How does a small protein grip a helical surface where greasy side chains lie among charged ones? Covering leucine and valine is generally favorable, but burying a charge without a partner is costly. That is the problem posed by this site on the flagellar export chaperone FlgN from Actinomycetota.

Target sequence: MRLREVSDILWRERRLLELLQFKLTEEQLLVAAGRVRWLPSATREVELIMIELQRAELTRAVAVDELAIDLGLVPNPSLAELAAAAPDPWNGVFERHRHALDVAVVEVNALADESHRLLACKVDDIRAALQKVEATT

Starting binder, 84 residues: SEAAAALYNALDTSLKLLGKAAVHGLLPEIKELVQRIKKIAKKEGPGFAYLEEKAQILIERIEEAMEEEAERAEEDGDDSSSFN

Modelled complex:
């Protein structure tokens, strides 16, 4: 029961991270194409996903502490500790969740770095456009 | 008219980028650009007064956003909301 509950929360986090990767990619494409009309909406959608991830992380922390009691673990175990203590087949289930979450975080961080670069380029484009106006007026 | 269109586009783009600029620490750079838009609009005269006014409003919004970031950083100096 608690094992499935924690696994369901981890699945939700994985789906939210996948959606975040998609929304960050959409946002980057809008910036690259100069389609700024929709940027505020795209940025808000990213923000809302970040909020939902924070909520899911809090829900996980509570559920994990309850599961830790059932497994005879100290409070606040890591996913690696849960995987090591969980009975078959849950040990494999939690290890797959841990690996997938690690990969997703690396991918999100890489997208965030690219977003920064693209935004800086767009700021430079605006600066160049203003220099042109200053030269002709 | 060409100058007005260019200033409007630069101002509109700056406005639309504010959310991302805040996240990536680029609000000071956007503020600088909008200040330049305001300066150009002011020099061009009455036909650009609308753009000057909108630029000033945007500057005030950017300053408010920068103050909020400074307050948040002071409160959350050790923020561990990174995902894992």
């Amino acid at each position: 029961m608690r094992l499935r509950e924690v696994s369901d929360i981890l699945w939700r986090e994985r789906r939210l991270l996948e959606l975040l990767q998609f929304k960050l990619t959409e946002e980057q494409l809008l910036v690259a194409a100069g389609r700024v009309r929709w940027l505020p909406s795209a940025t808000r959608e990213v923000e809302l996903i970040m909020i939902e991830l924070q909520r899911a992380e809090l829900t996980r922390a509570v559920a994990v502490d309850e599961l830790a009691i059932d497994l005879g673990l100290v409070p606040n175990p890591s996913l690696a500790e849960l995987a090591a203590a969980a009975p078959d087949p849950w040990n494999g289930v939690f290890e797959r969740h841990r690996h997938a979450l690690d990969v997703a975080v690396v991918e999100v961080n890489a997208l965030a770095d690219e977003s920064h670069r693209l935004l800086a380029c767009k700021v430079d484009d605006i600066r160049a456009a203003l220099q042109k106006v200053e030269a002709t007026t | 008219s060409e100058a007005a269109a260019a200033l409007y586009n630069a101002l509109d783009t700056s406005l639309k980028l504010l959310g991302k600029a805040a996240v990536h620490g680029l609000l000071p750079e956007i503020k600088e650009l909008v200040q330049r838009i305001k300066k150009i609009a002011k020099k061009e005269g009455p036909g650009f007064a609308y753009l000057e006014e909108k630029a000033q409003i945007l500057i005030e919004r950017i300053e408010e956003a920068m103050e909020e970031e400074a307050e948040r950083a002071e409160e959350d100096g050790d923020d561990s909301s990174s995902f894992n």

Nothing here is measured: all structures and outcomes are computed predictions. Each step edits the incumbent, the best design so far, and is compared with it. Edited residues belong to the binder, and the residues they touch belong to the target.

## Step 1: Leu17 and Ile37

Problem: Leu17 rests against Leu119 and Lys122, and Ile37 against Leu130. What happens with Leu17 to Thr and Ile37 to Arg?

Solution: The variant ranks far lower, and the model cannot place it reliably. Both edits put polar groups against target leucines, probably spoiling hydrophobic packing.

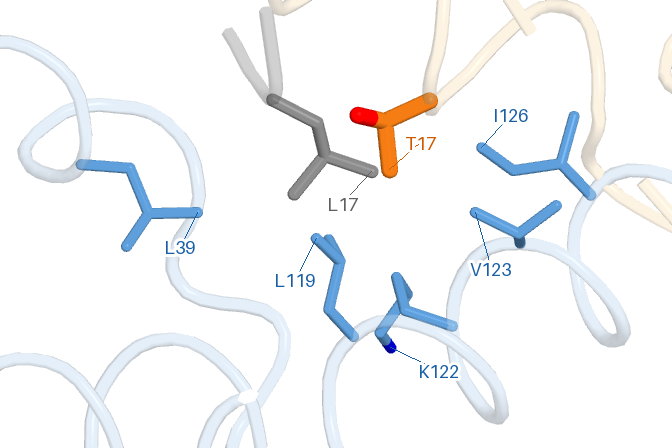
Leu17 to Thr, overlaid on the earlier pose near Leu119 and Lys122, with the old side chain gray, the new one orange and target residues blue. Only one of the repeated predictions is pictured each time, with dashes for its possible hydrogen bonds; the text goes by what most predictions agree on, which may be fewer bonds.

## Step 2: Ser14 and Phe83

Problem: Ser14 grazes Ile126, while Phe83 lies on the target's Leu17, Glu57 and Val105. How do Ser14 to Thr and Phe83 to Leu fare?

Solution: They are predicted to be neutral. Thr14 settles against Ile126, but Leu83 only brushes Leu53, suggesting that the binder's tail contributes little.

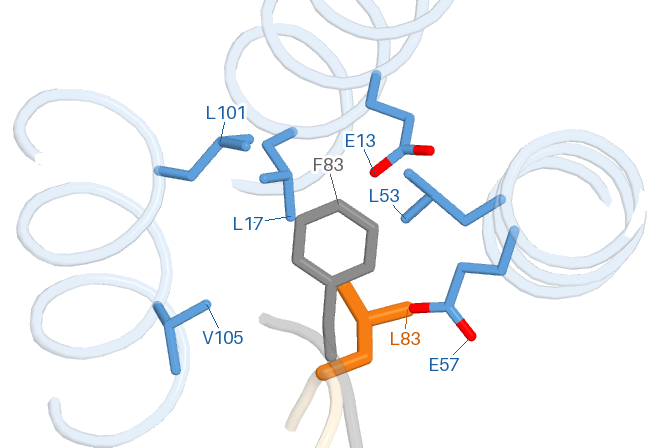
Phe83 to Leu, with the target's Leu17, Leu53, Glu57 and Val105.

## Step 3: Leu26 and Arg36

Problem: Leu26 covers His116 and Leu119. Arg36 forms a salt bridge with Glu134 but sits near the like-charged Arg127. What follows from Leu26 to Val and Arg36 to Leu?

Solution: This design ranks much lower. Val26 keeps the same partners, and Leu36 meets Leu130. The lost bridge or valine's shorter reach may be responsible, even though the binder's Lys39 now pairs with Glu134.

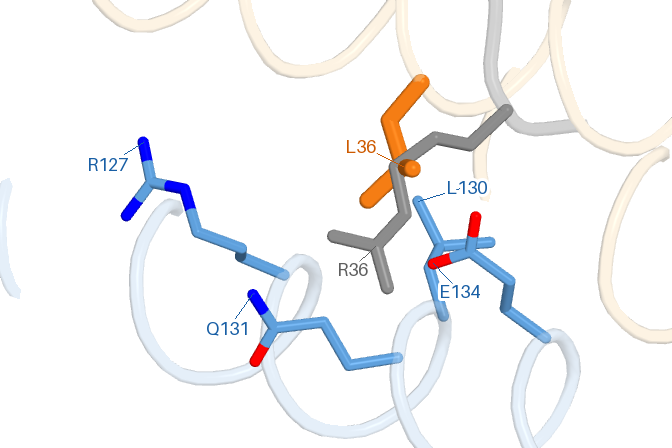
Arg36 to Leu, with Arg127, Leu130 and Glu134.

## Step 4: Ala6 and Lys16

Problem: Ala6 just reaches Val133, and Lys16 lies across Val36, Arg37 and Pro40. Do Ala6 to Gln and Lys16 to Arg matter?

Solution: The ranking holds steady. Gln6 leans on Val133, and Arg16 keeps lysine's partners while hydrogen bonding to the Arg37 backbone. Such a bond may gain little, since water competes for it.

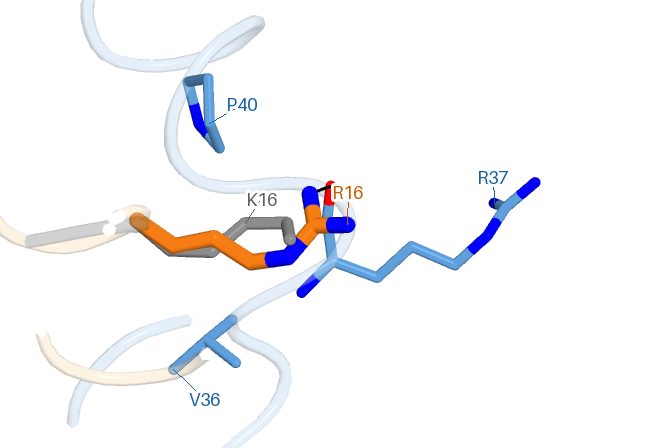
Lys16 to Arg, with Val36, Arg37 and Pro40.

## Step 5: Ala10 and Leu17

Problem: Ala10 touches Leu130, and Leu17 touches Leu119 and Lys122. What do Ala10 to Gln and Leu17 to Asn do?

Solution: The pair is predicted to be deleterious. The binder shifts, bringing Gln10 to Ile126 and Asn17 to Leu39 and Pro40, with a backbone hydrogen bond to Thr43. As in step 1, a polar residue 17 seems a poor match for Leu119, though neither step isolates it.

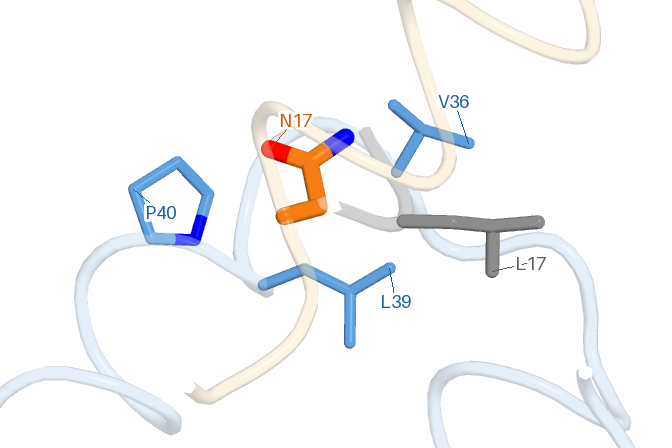
Leu17 to Asn, overlaid on the new pose, with Val36, Leu39 and Pro40.

## Step 6: Ala3 and Glu29

Problem: Ala3 skims Val133 and Thr137, and Glu29 skims Val123 and Arg127. What comes of Ala3 to Gly and Glu29 to Pro?

Solution: The result ranks lower. Gly3 loses touch, while Pro29 stays marginal. The contacts explain little, but glycine and proline can both destabilize helices.

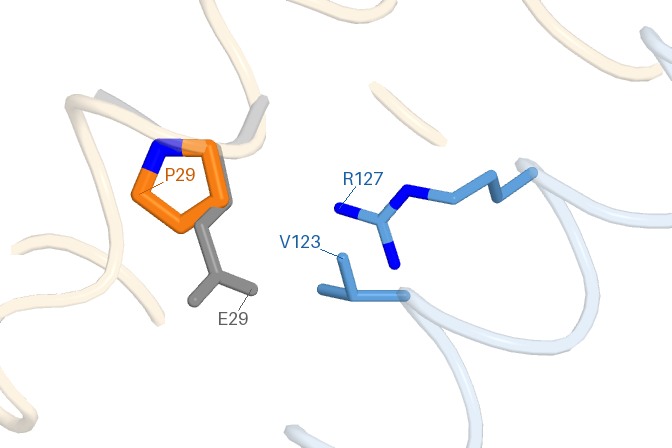
Glu29 to Pro, with Val123 and Arg127.

## Step 7: Asp12 and His24

Problem: Asp12 brushes Val36, and His24, in a loop, nestles against Ser115, His116 and Leu119. How do Asp12 to Asn and His24 to Lys compare?

Solution: They are predicted to be strongly deleterious. The binder moves, Asn12 has no lasting contact, and Lys24 scarcely reaches His116. A flexible, charged chain probably cannot replace the compact ring here.

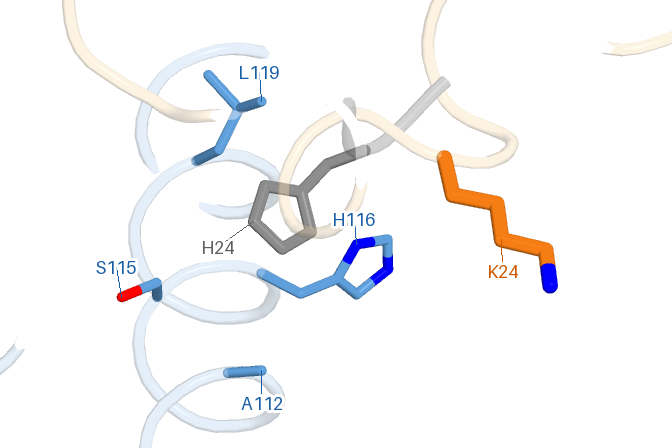
His24 to Lys, with Ser115, His116 and Leu119.

## Step 8: Leu7 and Thr13

Problem: Leu7 grazes Leu130 and Val133, while Thr13 sits on Ile126. What is the effect of Leu7 to Phe and Thr13 to Leu?

Solution: The variant ranks far below the incumbent. In a shifted pose, Phe7 meets Val133, Leu13 meets Val36, and the binder's Lys16 leaves Arg37 and Pro40. The added bulk may push the first helix out of place.

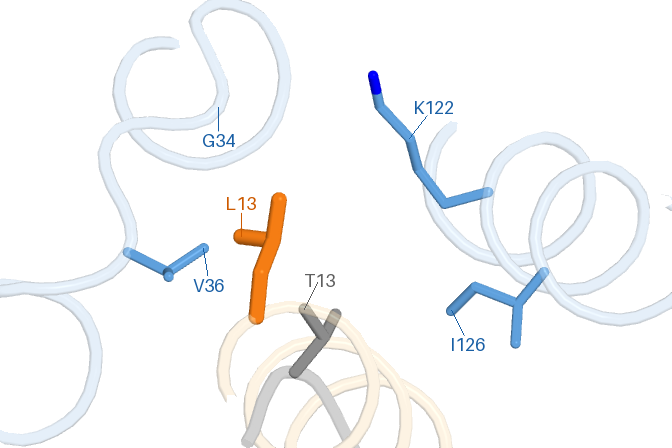
Thr13 to Leu, with Val36 and Ile126.

## Step 9: Ser14 and Lys20

Problem: Ser14 grazes Ile126. Lys20 lies along Ser115 and Leu119 and forms a salt bridge with Glu27. Where do Ser14 to Ala and Lys20 to Met lead?

Solution: The design ranks far higher and becomes the incumbent. Ala14 makes no regular contact. Met20 keeps lysine's neighbors and adds Val31, while the binder's His24 hydrogen bonds to Glu27 and, through the backbone, to His116. Methionine plausibly suits this greasy spot by offering reach without charge, and alanine may steady the helix; their shares cannot be separated.

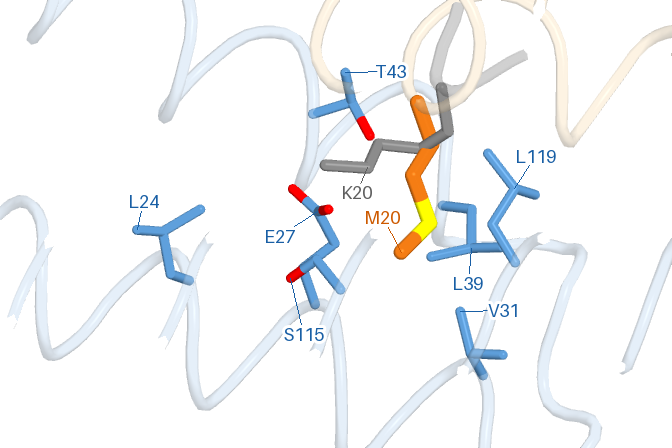
Lys20 to Met, with Glu27, Val31, Ser115 and Leu119.

## Step 10: Arg61 and Ala70

Problem: Neither Arg61 nor Ala70, both in the third helix, stays in contact with the target. Do Arg61 to Lys and Ala70 to Glu register?

Solution: The predicted effect is neutral, probably because both new side chains also stay clear of the target.

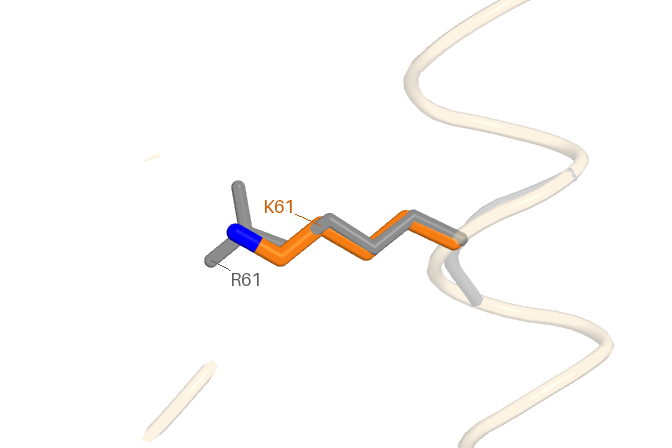
Arg61 to Lys, with no target residue near enough to draw.

## Step 11: Ile30 and Arg61

Problem: Ile30 lightly touches Val123, and Arg61 has no target partner. What about Ile30 to Ala with Arg61 to Lys?

Solution: This pair is predicted to be beneficial and gives the new incumbent. Ala30 is out of contact, Lys61 forms a salt bridge with Glu47, and the binder's Ala14 now rests on Ile126. Since Lys61 brought no gain in step 10, the smaller residue 30 may let the helices resettle, but it is never tested alone.

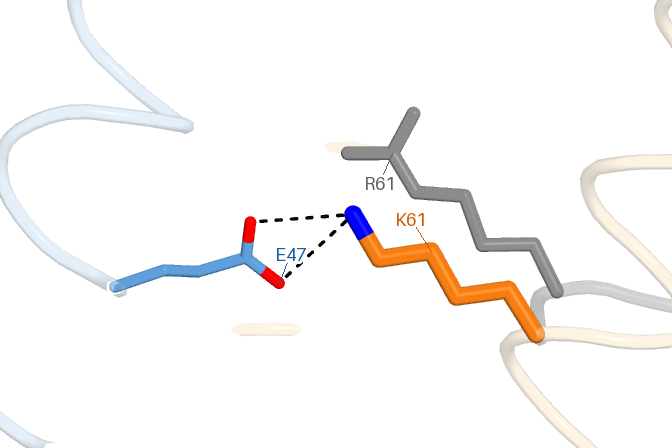
Arg61 to Lys, overlaid on the new pose, with Glu47.

## Step 12: Arg72 and Asn84

Problem: Arg72 brushes Gln54, and Asn84 now lacks a regular partner. How do Arg72 to Tyr and Asn84 to Tyr perform?

Solution: The ranking is essentially unchanged. Tyr72 still only brushes Gln54, while Tyr84 lies on the target's Leu17, Glu57 and Val105. Pinning down a flexible tail may cost as much as it gains.

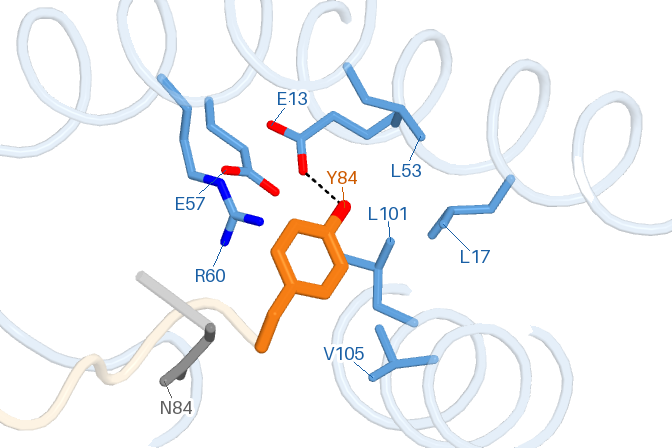
Asn84 to Tyr, with the target's Leu17, Glu57 and Val105.

## Step 13: Ala21 and Glu32

Problem: Ala21 skims Leu119 and Val123, and Glu32 forms a salt bridge with Arg127. What happens with Ala21 to Arg and Glu32 to Lys?

Solution: The variant ranks much lower. Arg21 lies against Val46 and Met50, Lys32 has no partner, and the binder's His24 loses its hydrogen bond to Glu27. Crowding at 21 and repulsion from Arg127 are both plausible causes.

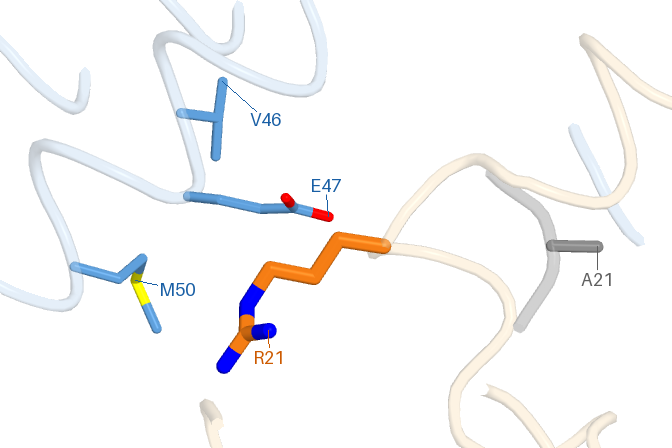
Ala21 to Arg, overlaid on the new pose, with Val46, Glu47 and Met50.

## Step 14: Leu26 and Lys61

Problem: Leu26 covers His116, Leu119 and Ala120, while Lys61 pairs with Glu47. What do Leu26 to Met and Lys61 to Phe change?

Solution: Together they are predicted to be neutral. Met26 extends the same packing to Val123, and Phe61 leans on Glu47. The salt bridge at 61 thus looks replaceable.

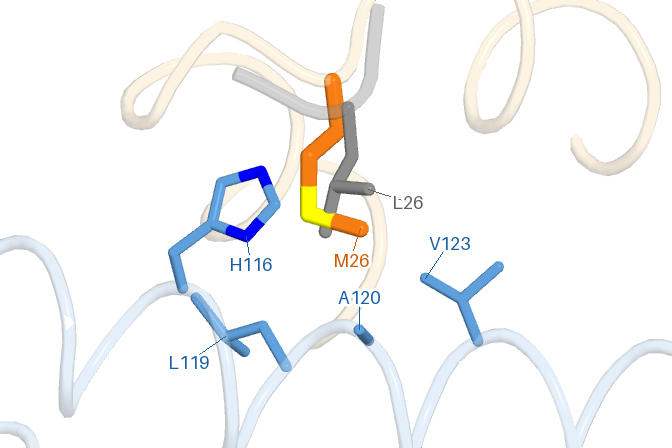
Leu26 to Met, with His116, Leu119, Ala120 and Val123.

## Step 15: Leu7 and Ala14

Problem: Leu7 rests on Val133, and Ala14 on Ile126. How do Leu7 to Arg and Ala14 to Thr fare?

Solution: The design ranks level with the incumbent. Arg7 lets go, and Thr14 keeps Ile126. Position 7 appears peripheral, and 14 seems to accept various small residues.

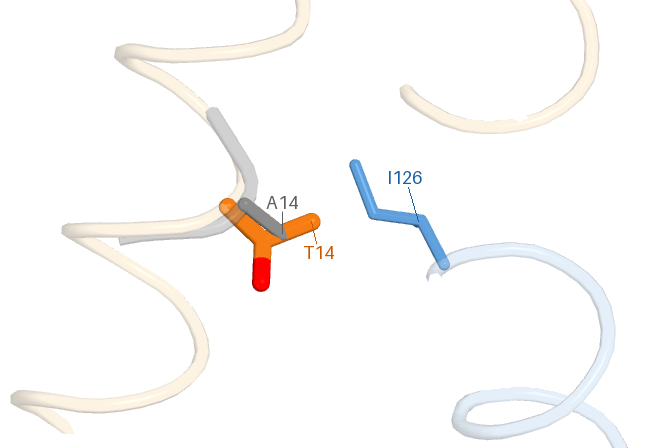
Ala14 to Thr, with Ile126.

## Step 16: Leu11 and Glu32

Problem: Leu11 just reaches Leu130, and Glu32 pairs with Arg127. What follows from Leu11 to Phe and Glu32 to Gln?

Solution: The prediction is neutral. Phe11 presses on Leu130, while Gln32 drops the bridge. Unless these effects cancel, losing that bridge alone is unlikely to explain step 13.

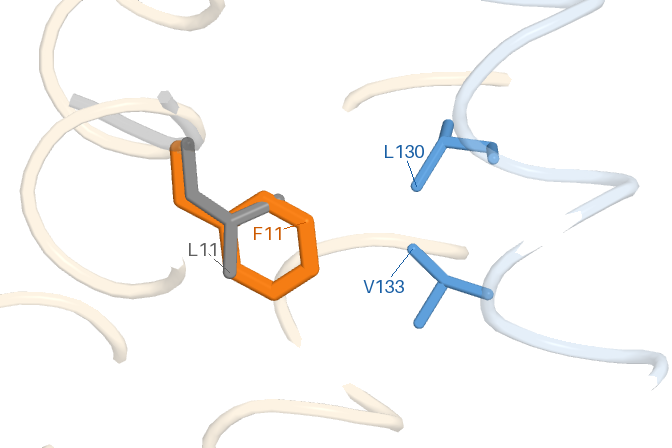
Leu11 to Phe, with Leu130 and Val133.

## Step 17: Ala21 and Gly25

Problem: Ala21 skims Leu119 and Val123, and the loop's Gly25 skims His116. What comes of Ala21 to Tyr and Gly25 to Ser?

Solution: They are predicted to be strongly deleterious. Tyr21 lies on Leu119 and Val123, and Ser25 hydrogen bonds to His116, but the binder's His24 loses its backbone bond to that residue. Bulk at 21 is again suspect, though the loop may also need glycine's flexibility.

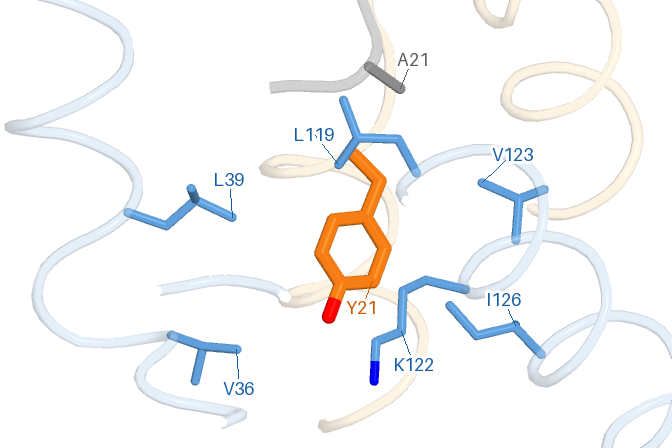
Ala21 to Tyr, with Leu119, Val123 and Ile126.

## Step 18: Phe83 and Asn84

Problem: Neither Phe83 nor Asn84 holds on to the target in the incumbent. Do Phe83 to Trp and Asn84 to Tyr make a difference?

Solution: The ranking stays about the same. Trp83 spreads over the target's Leu17, Leu20, Leu53, Val105 and Val108, while Tyr84 brushes Glu57. Again, tail contacts seem to count for little.

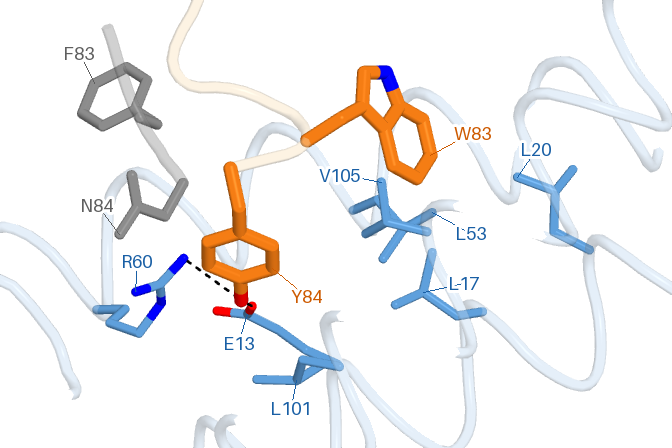
Phe83 to Trp and Asn84 to Tyr, overlaid on the new pose, with the target's Leu17, Leu20, Leu53 and Val105.

## What this target wants

The best design comes from step 11 and carries Ser14 to Ala, Lys20 to Met, Ile30 to Ala and Arg61 to Lys. It ranks far higher than the start, with a confidently predicted interface.

Final sequence: SEAAAALYNALDTALKLLGMAAVHGLLPEAKELVQRIKKIAKKEGPGFAYLEEKAQILIEKIEEAMEEEAERAEEDGDDSSSFN

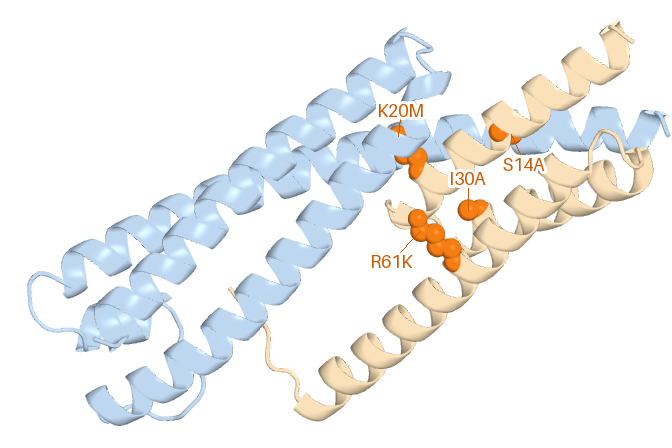
The final complex, with the target pale blue, the binder pale orange and side chains that differ from the start as orange spheres.

The predictions favor hydrophobic side chains at binder positions 17, 20, 26, 33 and 37, covering the target's Val31, Leu39 and the stripe from Leu119 to Leu130. Methionine suits 20, and leucine or methionine suits 26. On the polar side, they favor keeping the binder's His24 beside Glu27 and His116, and its Arg36 beside Glu134.

Small residues appear to suit binder positions 13, 14, 21, 25 and 30, while the tail and the salt bridges from 32 and 61 look negotiable. Because the edits came in pairs, these assignments remain inferences. The predictions argue against polar residues at 17 or 37, lysine at 24, bulk at 13 or 21, and new glycine or proline in the helices.